# Side-chain swaps in a minibinder against Pseudomonas TonB

The target is the TonB protein of the Gram-negative bacterium Pseudomonas.

Target sequence: MLAHLQKYKKYPPGAQRSGKEGMNRLRFVVDGEGNVLSYELEGRSGNADLDRATLEMIRKAQPLPKPPADLLKNGSVELVAPFVYNIDKRRR

Starting binder: SDEDDDYIELEIDIDKMWEQMKDELEEKLRELRRRGAGSEEAEEEVKQEVLARLLREQIMRQWYRELARKLRKERRRELEEASQ

Computed backbone of the complex, before any changes:
């Protein structure tokens, strides 16, 4: 049972050294209510399935926790986040 | 100057999130299968829901880390001004 979860945790050791396989970076803007106003991939993984997974995750997570008011600039805050995936080479 | 500080770099580690939630995810999947609802599609939906919740938790922690950074900067600046 735990073995299923382990396979989602990280890259195989040999593949992770390429640095960008299974990693993308998402730039997104969040308003004061936790809504994602915009999002785009700043750095693509080279794998469309992983890129799609990152975009779906941010869509599904809305509304996000509200940013403290001190962090807002003109009613929003911009973030950049790397997403690291170990499962893109799988059958499913 | 706005170009250099227009965004917050988020400290998200997906692997660490999975490790923190692995027991809960296994329990949810076990319950789903026990009810006879363990289709491949249904299990994927549970995984996505757990990931969404983990992402929200990481973002909430990042908000407070960034707020704490701003408050420390303001306090340090105040102390430096008082020493002048």
């Amino acid at each position: 049972m735990l073995a299923h979860l382990q396979k989602y945790k990280k890259y195989p050791p040999g593949a992770q050294r390429s640095g960008k396989e299974g990693m993308n970076r998402l730039r997104f803007v969040v308003d004061g209510e936790g809504n994602v106003l915009s999002y785009e991939l700043e750095g693509r993984s080279g794998n469309a399935d992983l890129d799609r997974a990152t975009l779906e995750m941010i869509r599904k997570a809305q509304p996000l926790p509200k940013p403290p008011a001190d962090l807002l600039k003109n009613g929003s805050v911009e973030l950049v986040a790397p997403f690291v995936y170990n499962i893109d080479k799988r059958r499913r | 100057s706005d170009e250099d500080d227009d965004y917050i770099e988020l400290e998200i580690d997906i692997d660490k999130m999975w490790e923190q939630m692995k027991d809960e995810l296994e329990e949810k999947l076990r319950e789903l299968r026990r009810r006879g609802a363990g289709s491949e599609e249904a299990e994927e939906e549970v995984k996505q829901e757990v990931l969404a919740r983990l992402l929200r938790e990481q973002i909430m922690r990042q908000w407070y880390r960034e707020l704490a950074r701003k408050l420390r900067k303001e306090r340090r600046r105040e102390l430096e001004e008082a020493s002048q």

All structures and binding effects described here are computed, with outcomes judged by a model's interface score rather than by experiment.

## The long helix and the strand

The first trial swaps Asp6Gln, Glu40Arg and Arg56Phe into the starting binder, the initial baseline, and is predicted to be severely damaging. The variant cannot be placed reliably on the target. Of the three binder residues, only Arg56 was well engaged, hydrogen-bonding to the backbone of target Lys60 and Ala61. A phenyl ring cannot make those bonds, which may explain the decline.

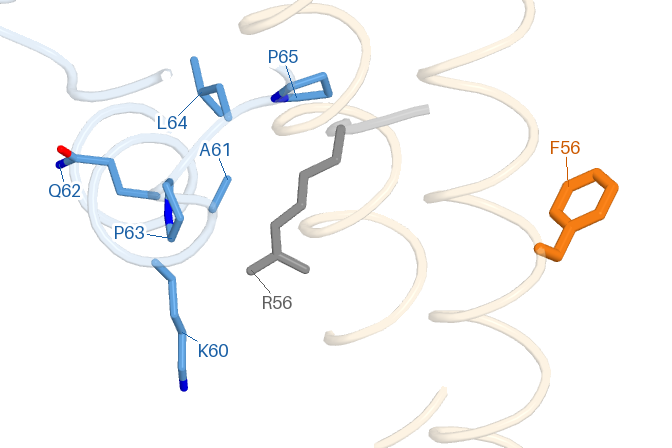
Arg56Phe overlaid on the baseline pose near target Lys60, Ala61 and Pro65, with the old side chain gray, the new one orange and target residues blue. Dashes in these pictures mark polar contacts in a single prediction; the discussion ignores those that don't recur across predictions.

Trial 2, comprising Asp5Glu, Glu40Gln, Glu45Gln and Glu66Arg, is inferior by the score. Binder position 5 loses its backbone hydrogen bond to target Lys73, and binder Lys47 leaves target Tyr8. Arg66 rests against target Leu71 as the glutamate did, while neither glutamine makes lasting contact, so the cost may lie in the two lost interactions.

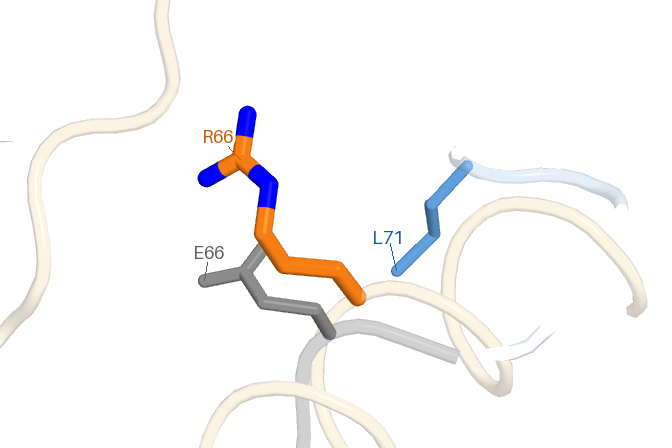
Glu66Arg beside target Leu71.

Ile14Glu, Glu40His, Glu45Ile and Met60Leu follow in trial 3, with heavy predicted damage. No dependable complex emerges. Binder Ile14 lay against target Met57 and Phe83, and burying a carboxylate there would be costly. That is a plausible cause, although binder Met60, which touched target Pro65, changes too.

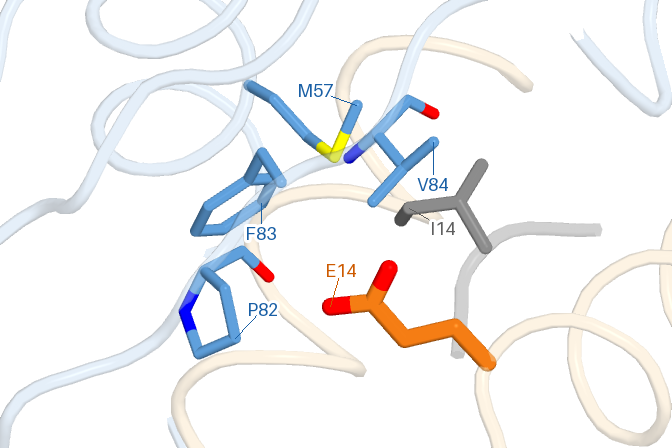
Ile14Glu overlaid on the baseline pose near target Met57 and Phe83.

In trial 4, Ile8Val, Asp23Asn, Leu25His and Glu66Ser are predicted to be tolerated, and the baseline stands. Binder Val8 retains target Val77 and the backbone pairing with Glu78, but not that with Val80, while binder Ser66 still reaches target Leu71. The binder shifts, and its Glu9 loses a salt bridge to target Arg25, apparently without net cost.

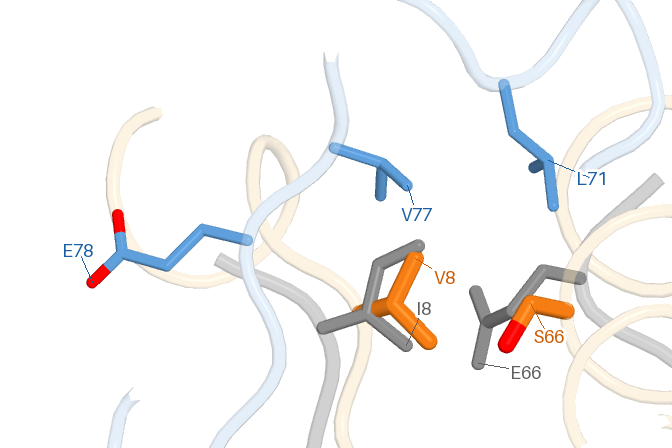
Ile8Val and Glu66Ser with target Leu71, Val77 and Glu78.

Trial 5 combines Glu9Met, Glu19Ala and Glu49Tyr and proves far inferior by the score. The binder's position becomes uncertain. Methionine cannot form the salt bridge to target Arg25, but the previous trial lost that bridge harmlessly, and the other two residues had no stable target contact. The contacts leave this result unexplained.

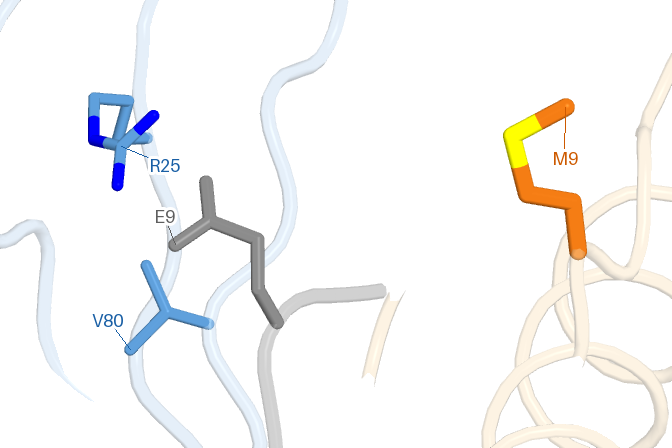
Glu9Met overlaid on the baseline pose near target Arg25 and Val80.

## The proline-rich loop and the end of the strand

Trial 6 introduces Ile12Val, Met21Ile and Trp63Phe, a set predicted to be advantageous, and all three enter the baseline. Where binder Ile12 only grazed the target, Val12 forms backbone hydrogen bonds with target Pro82 and Val84 and lies against Phe83. Binder Phe63 gives up the tryptophan's hydrogen bond to target Pro65 but keeps its nonpolar contacts with Pro65, Pro67, Pro68, Leu71, Val77 and Leu79. Binder Ile21 stays clear of the target. Longer strand pairing is a likely benefit, though no swap is isolated.

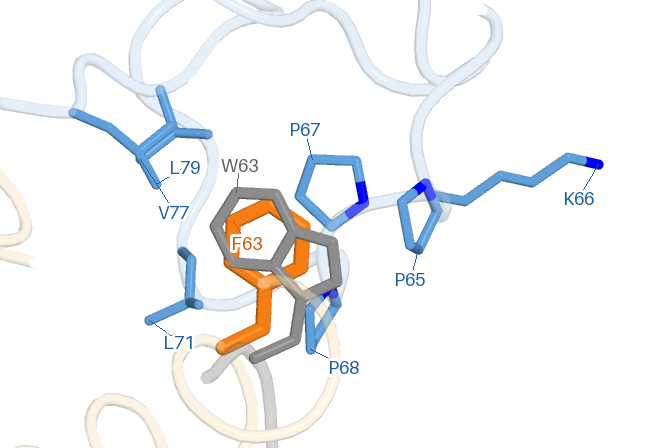
Trp63Phe among target Pro65, Pro67, Pro68, Leu71, Val77 and Leu79.

Ile14Leu, Leu25Met, Gln48Glu and Ile59Met, in trial 7, are predicted to be strongly damaging. Binder Glu48 gains a salt bridge to target Lys60 and binder Met59 reaches target Phe28, yet the binder moves and its positions 12 and 14 both lose backbone bonds to target Val84. Leucine branches farther from the backbone than isoleucine and may suit this pairing less well.

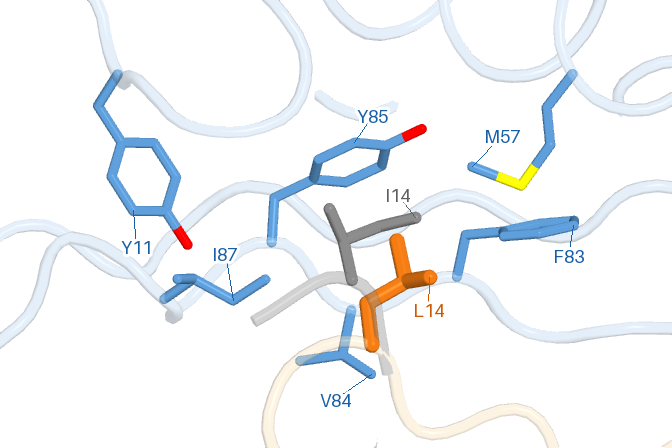
Ile14Leu with target Tyr11, Met57, Val84 and Tyr85.

The score is essentially unchanged by Asp6Lys, Glu40Arg and Lys47Glu in trial 8, and they are not retained. Binder position 6 loses a salt bridge to target Lys73, position 47 loses a hydrogen bond to the backbone of target Tyr8, and binder Arg40 approaches the like-charged target Arg17. These polar interactions seem to count for little, perhaps because water competes for them.

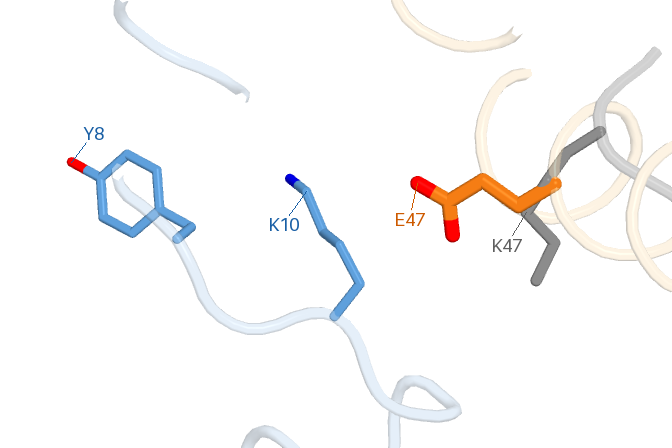
Lys47Glu near target Tyr8 and Lys10.

Trial 9 makes the swaps Leu10Arg, Lys22Phe, Leu25Ala and Leu55Gly, and the result is greatly inferior by the score. No arrangement of the complex is trustworthy. Glycine removes the side chain that covered target Met57 and Ala61 and tends to destabilize a helix, while arginine puts a charge on the strand paired with target Val80. Either could be responsible.

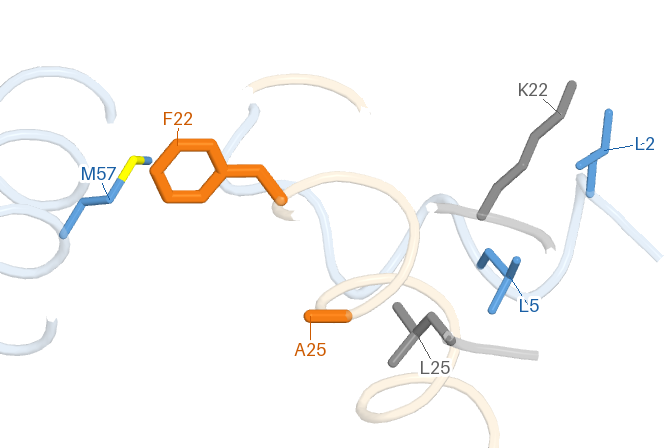
Lys22Phe and Leu25Ala overlaid on the baseline pose near target Leu2, Leu5 and Met57.

## The hydrophobic face and the target's helices

Leu10Trp, Glu45Gln, Gln48Met and Glu66Asp make up trial 10, which is predicted to be damaging. Binder Trp10 reaches target Phe28 and Ala81, and binder Met48 spreads over target Ala53, Glu56, Met57 and Lys60. However, the binder shifts, losing backbone bonds from position 10 to target Val80 and from position 8 to target Glu78. The large indole may displace the strand. Binder Asp66 also leaves target Leu71, and Gln45 reduces a salt bridge with target Lys60 to a hydrogen bond.

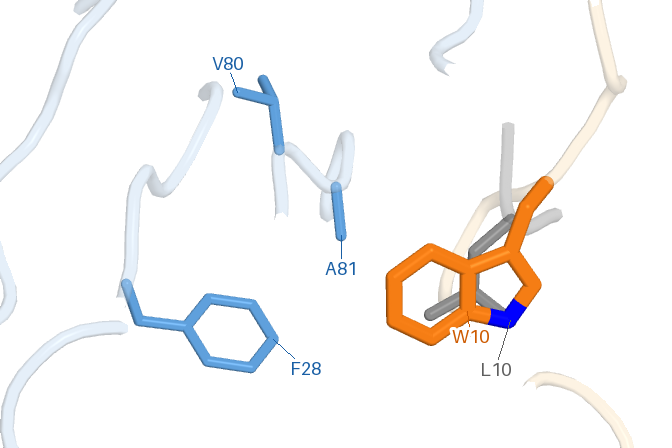
Leu10Trp with target Phe28, Val80 and Ala81, the baseline binder overlaid on the variant's pose.

Trial 11 brings together Leu25Phe, Leu29Val, Lys47Glu and Gln48Met; the variant is superior by the score and becomes the baseline. Binder Met48 lies along target Glu56 and Lys60, and binder Glu47 now touches target Leu2. Nearby, binder Leu51 gains target Met57 and binder Leu55 gains target Phe83. Neither Phe25 nor Val29 of the binder holds a target contact. Broader nonpolar packing may account for the gain, but Met48 and Glu47 each appeared earlier in sets that brought none.

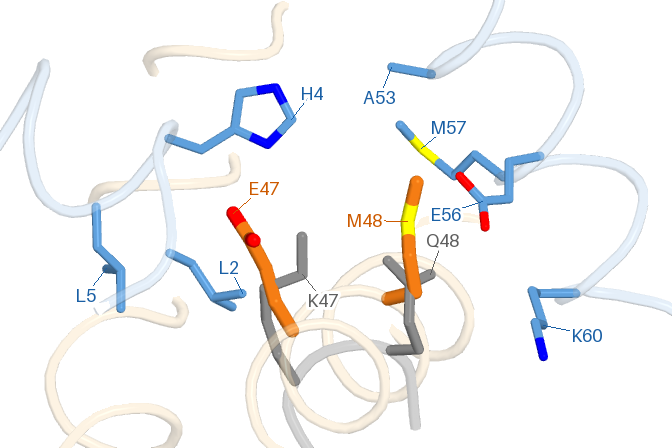
Lys47Glu and Gln48Met with target Leu2, Glu56, Met57 and Lys60.

For trial 12 the swaps are Leu10Phe, Ile14Val, Trp18Leu and Glu40Arg. They are predicted to be advantageous and are carried forward. Binder Phe10 contacts target Phe28, Leu79 and Ala81 while keeping the Val80 backbone bond that tryptophan lost. Binder Val14, β-branched like isoleucine, preserves pairing with target Val84 and trades Met57 for Phe83. Binder Leu18 meets target Leu2 and Leu5, where Trp18 had drifted out of contact. These fits plausibly outweigh any repulsion between binder Arg40 and target Lys7, which also gains a salt bridge from binder Glu44.

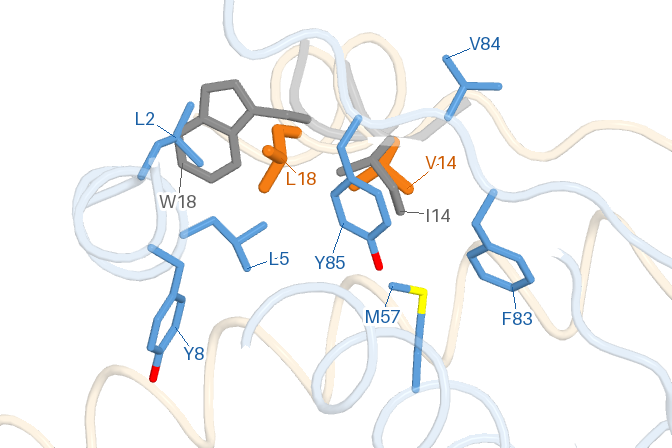
Ile14Val and Trp18Leu with target Leu2, Leu5, Phe83, Val84 and Tyr85.

## The helical contacts and the rim

Severe damage is predicted for trial 13, which carries Phe25Asn, Glu44Pro, Phe63Ile and Leu67Phe. The model finds no convincing placement. Isoleucine may fill the site around target Pro65, Leu71 and Leu79 less completely than an aromatic ring. Proline at binder position 44 could also distort the helix, and it cannot form the salt bridge to target Lys7.

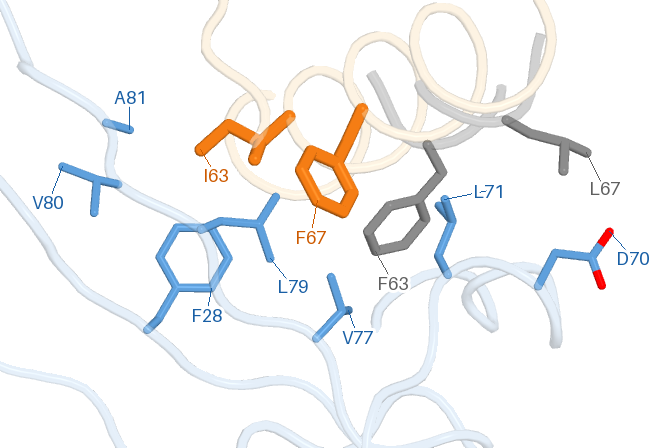
Phe63Ile and Leu67Phe overlaid on the baseline pose near target Asp70, Leu71, Val77 and Leu79.

Trial 14, with Glu11Leu, Glu44Lys, Met48Ile and Leu71Met, is inferior by the score. Binder Leu11 keeps its contact with target Val84, but binder Lys44 gives up target His4 and the Lys7 salt bridge. Binder Ile48 touches target Lys60 instead of Met57. Both the charge reversal and the shorter, branched side chain may contribute.

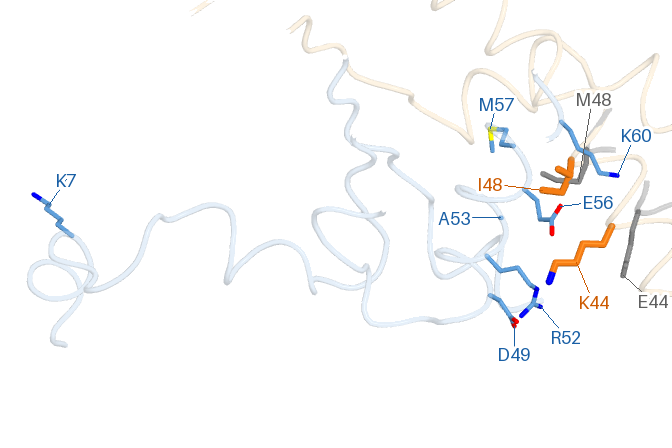
Met48Ile and Glu44Lys with target Lys7, Asp49, Ala53, Glu56, Met57 and Lys60.

Glu47His, Leu55Trp, Ile59Pro and Leu67Trp are predicted to be highly damaging in trial 15. The modelled complex is unreliable. Binder Leu55 fitted against target Met57, Ile58 and Phe83, where tryptophan may be too bulky. Proline would probably disrupt the helix just where binder Ile59 met target Phe28 and Leu64.

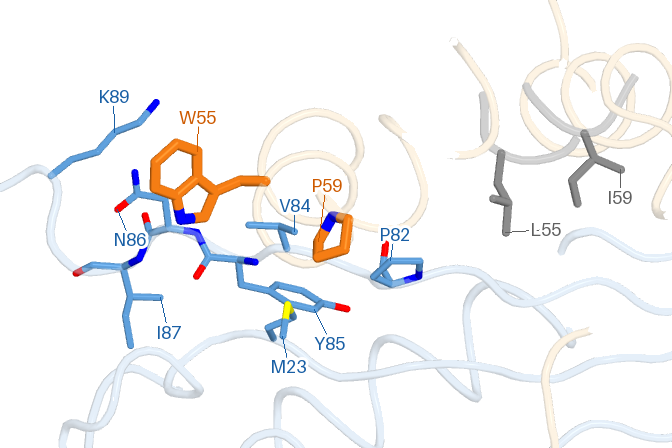
Leu55Trp and Ile59Pro overlaid on the baseline pose, with target Met23, Pro82, Val84 and Tyr85.

In trial 16, Asp15Gly, Glu49Asp and Glu81Ser are predicted to be tolerated, leaving the baseline in place. Binder Gly15 loses the hydrogen bond to the backbone of target Asn86, and binder Leu18 slips off target Leu2 and Leu5. A new salt bridge from binder Asp49 to target Lys60 may compensate, or the lost contacts may be dispensable.

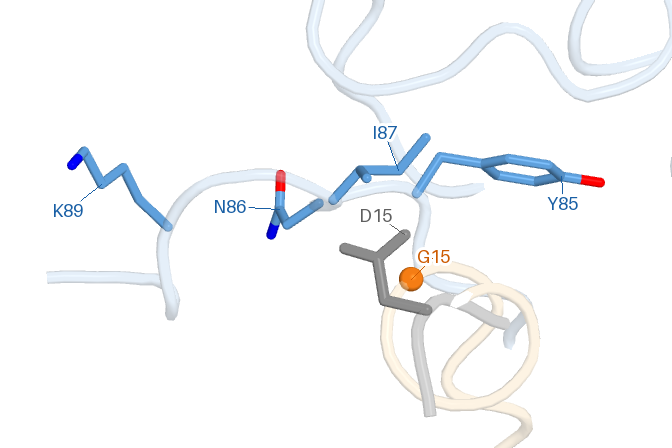
Asp15Gly near target Tyr85, Asn86, Ile87 and Lys89.

Trial 17 applies Asp6Ile, Phe10Glu, Glu43Arg and Leu55Gln and is far inferior by the score. The binder has no well-defined position. Glutamate replaces the ring against target Phe28 and Leu79, and glutamine replaces the leucine against target Met57 and Phe83. Polar groups in these two nonpolar sites are the likeliest cause.

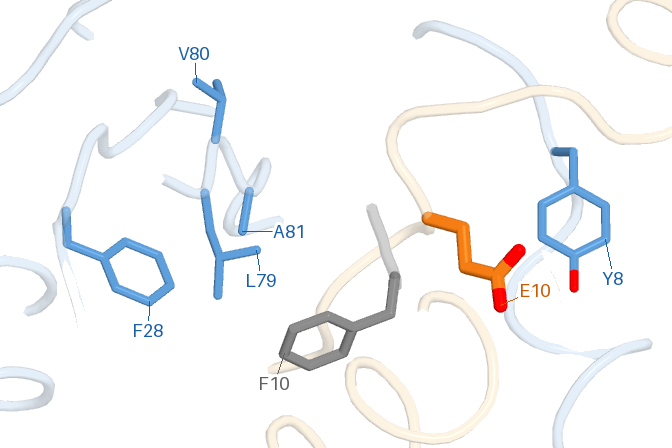
Phe10Glu with target Phe28, Leu79, Val80 and Ala81.

## What the target favors

The best design is that of trial 12, which accumulates the swaps of trials 6, 11 and 12. It is far superior to the start by the score, and its interface is predicted with confidence.

Final binder: SDEDDDYIEFEVDVDKMLEQIKDEFEEKVRELRRRGAGSREAEEEVEMEVLARLLREQIMRQFYRELARKLRKERRRELEEASQ

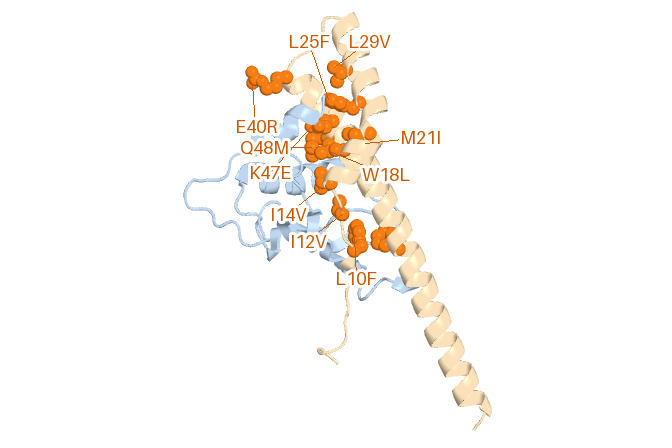
The final complex, with the target pale blue, the binder pale orange and side chains that differ from the start as orange spheres.

The predictions favor a binder whose positions 8, 10, 12 and 14 pair through the backbone with target Glu78 to Val84. Phenylalanine suits position 10, and β-branched residues suit 8, 12 and 14. Because the swaps came in groups, these preferences are inferences.

Along the binder's long helix, the favored side chains are methionine at 48, leucine at 51 and 55, and isoleucine at 59, together covering target Met57, Phe83, Phe28 and Leu64. An aromatic ring at binder position 63 fits the target's proline-rich loop. Binder Arg56 bonds to the backbone of target Ala61, and binder Glu44 and Glu45 complement target Lys7 and Lys60, while binder positions 6, 15 and 47 appear permissive.

The predictions disfavor charge at binder positions 10 and 14, tryptophan at 10, leucine at 14, tiny, bulky or polar residues at 55, and proline within the long helix. Added side-chain contacts do not appear to repay a substantial loss of strand pairing.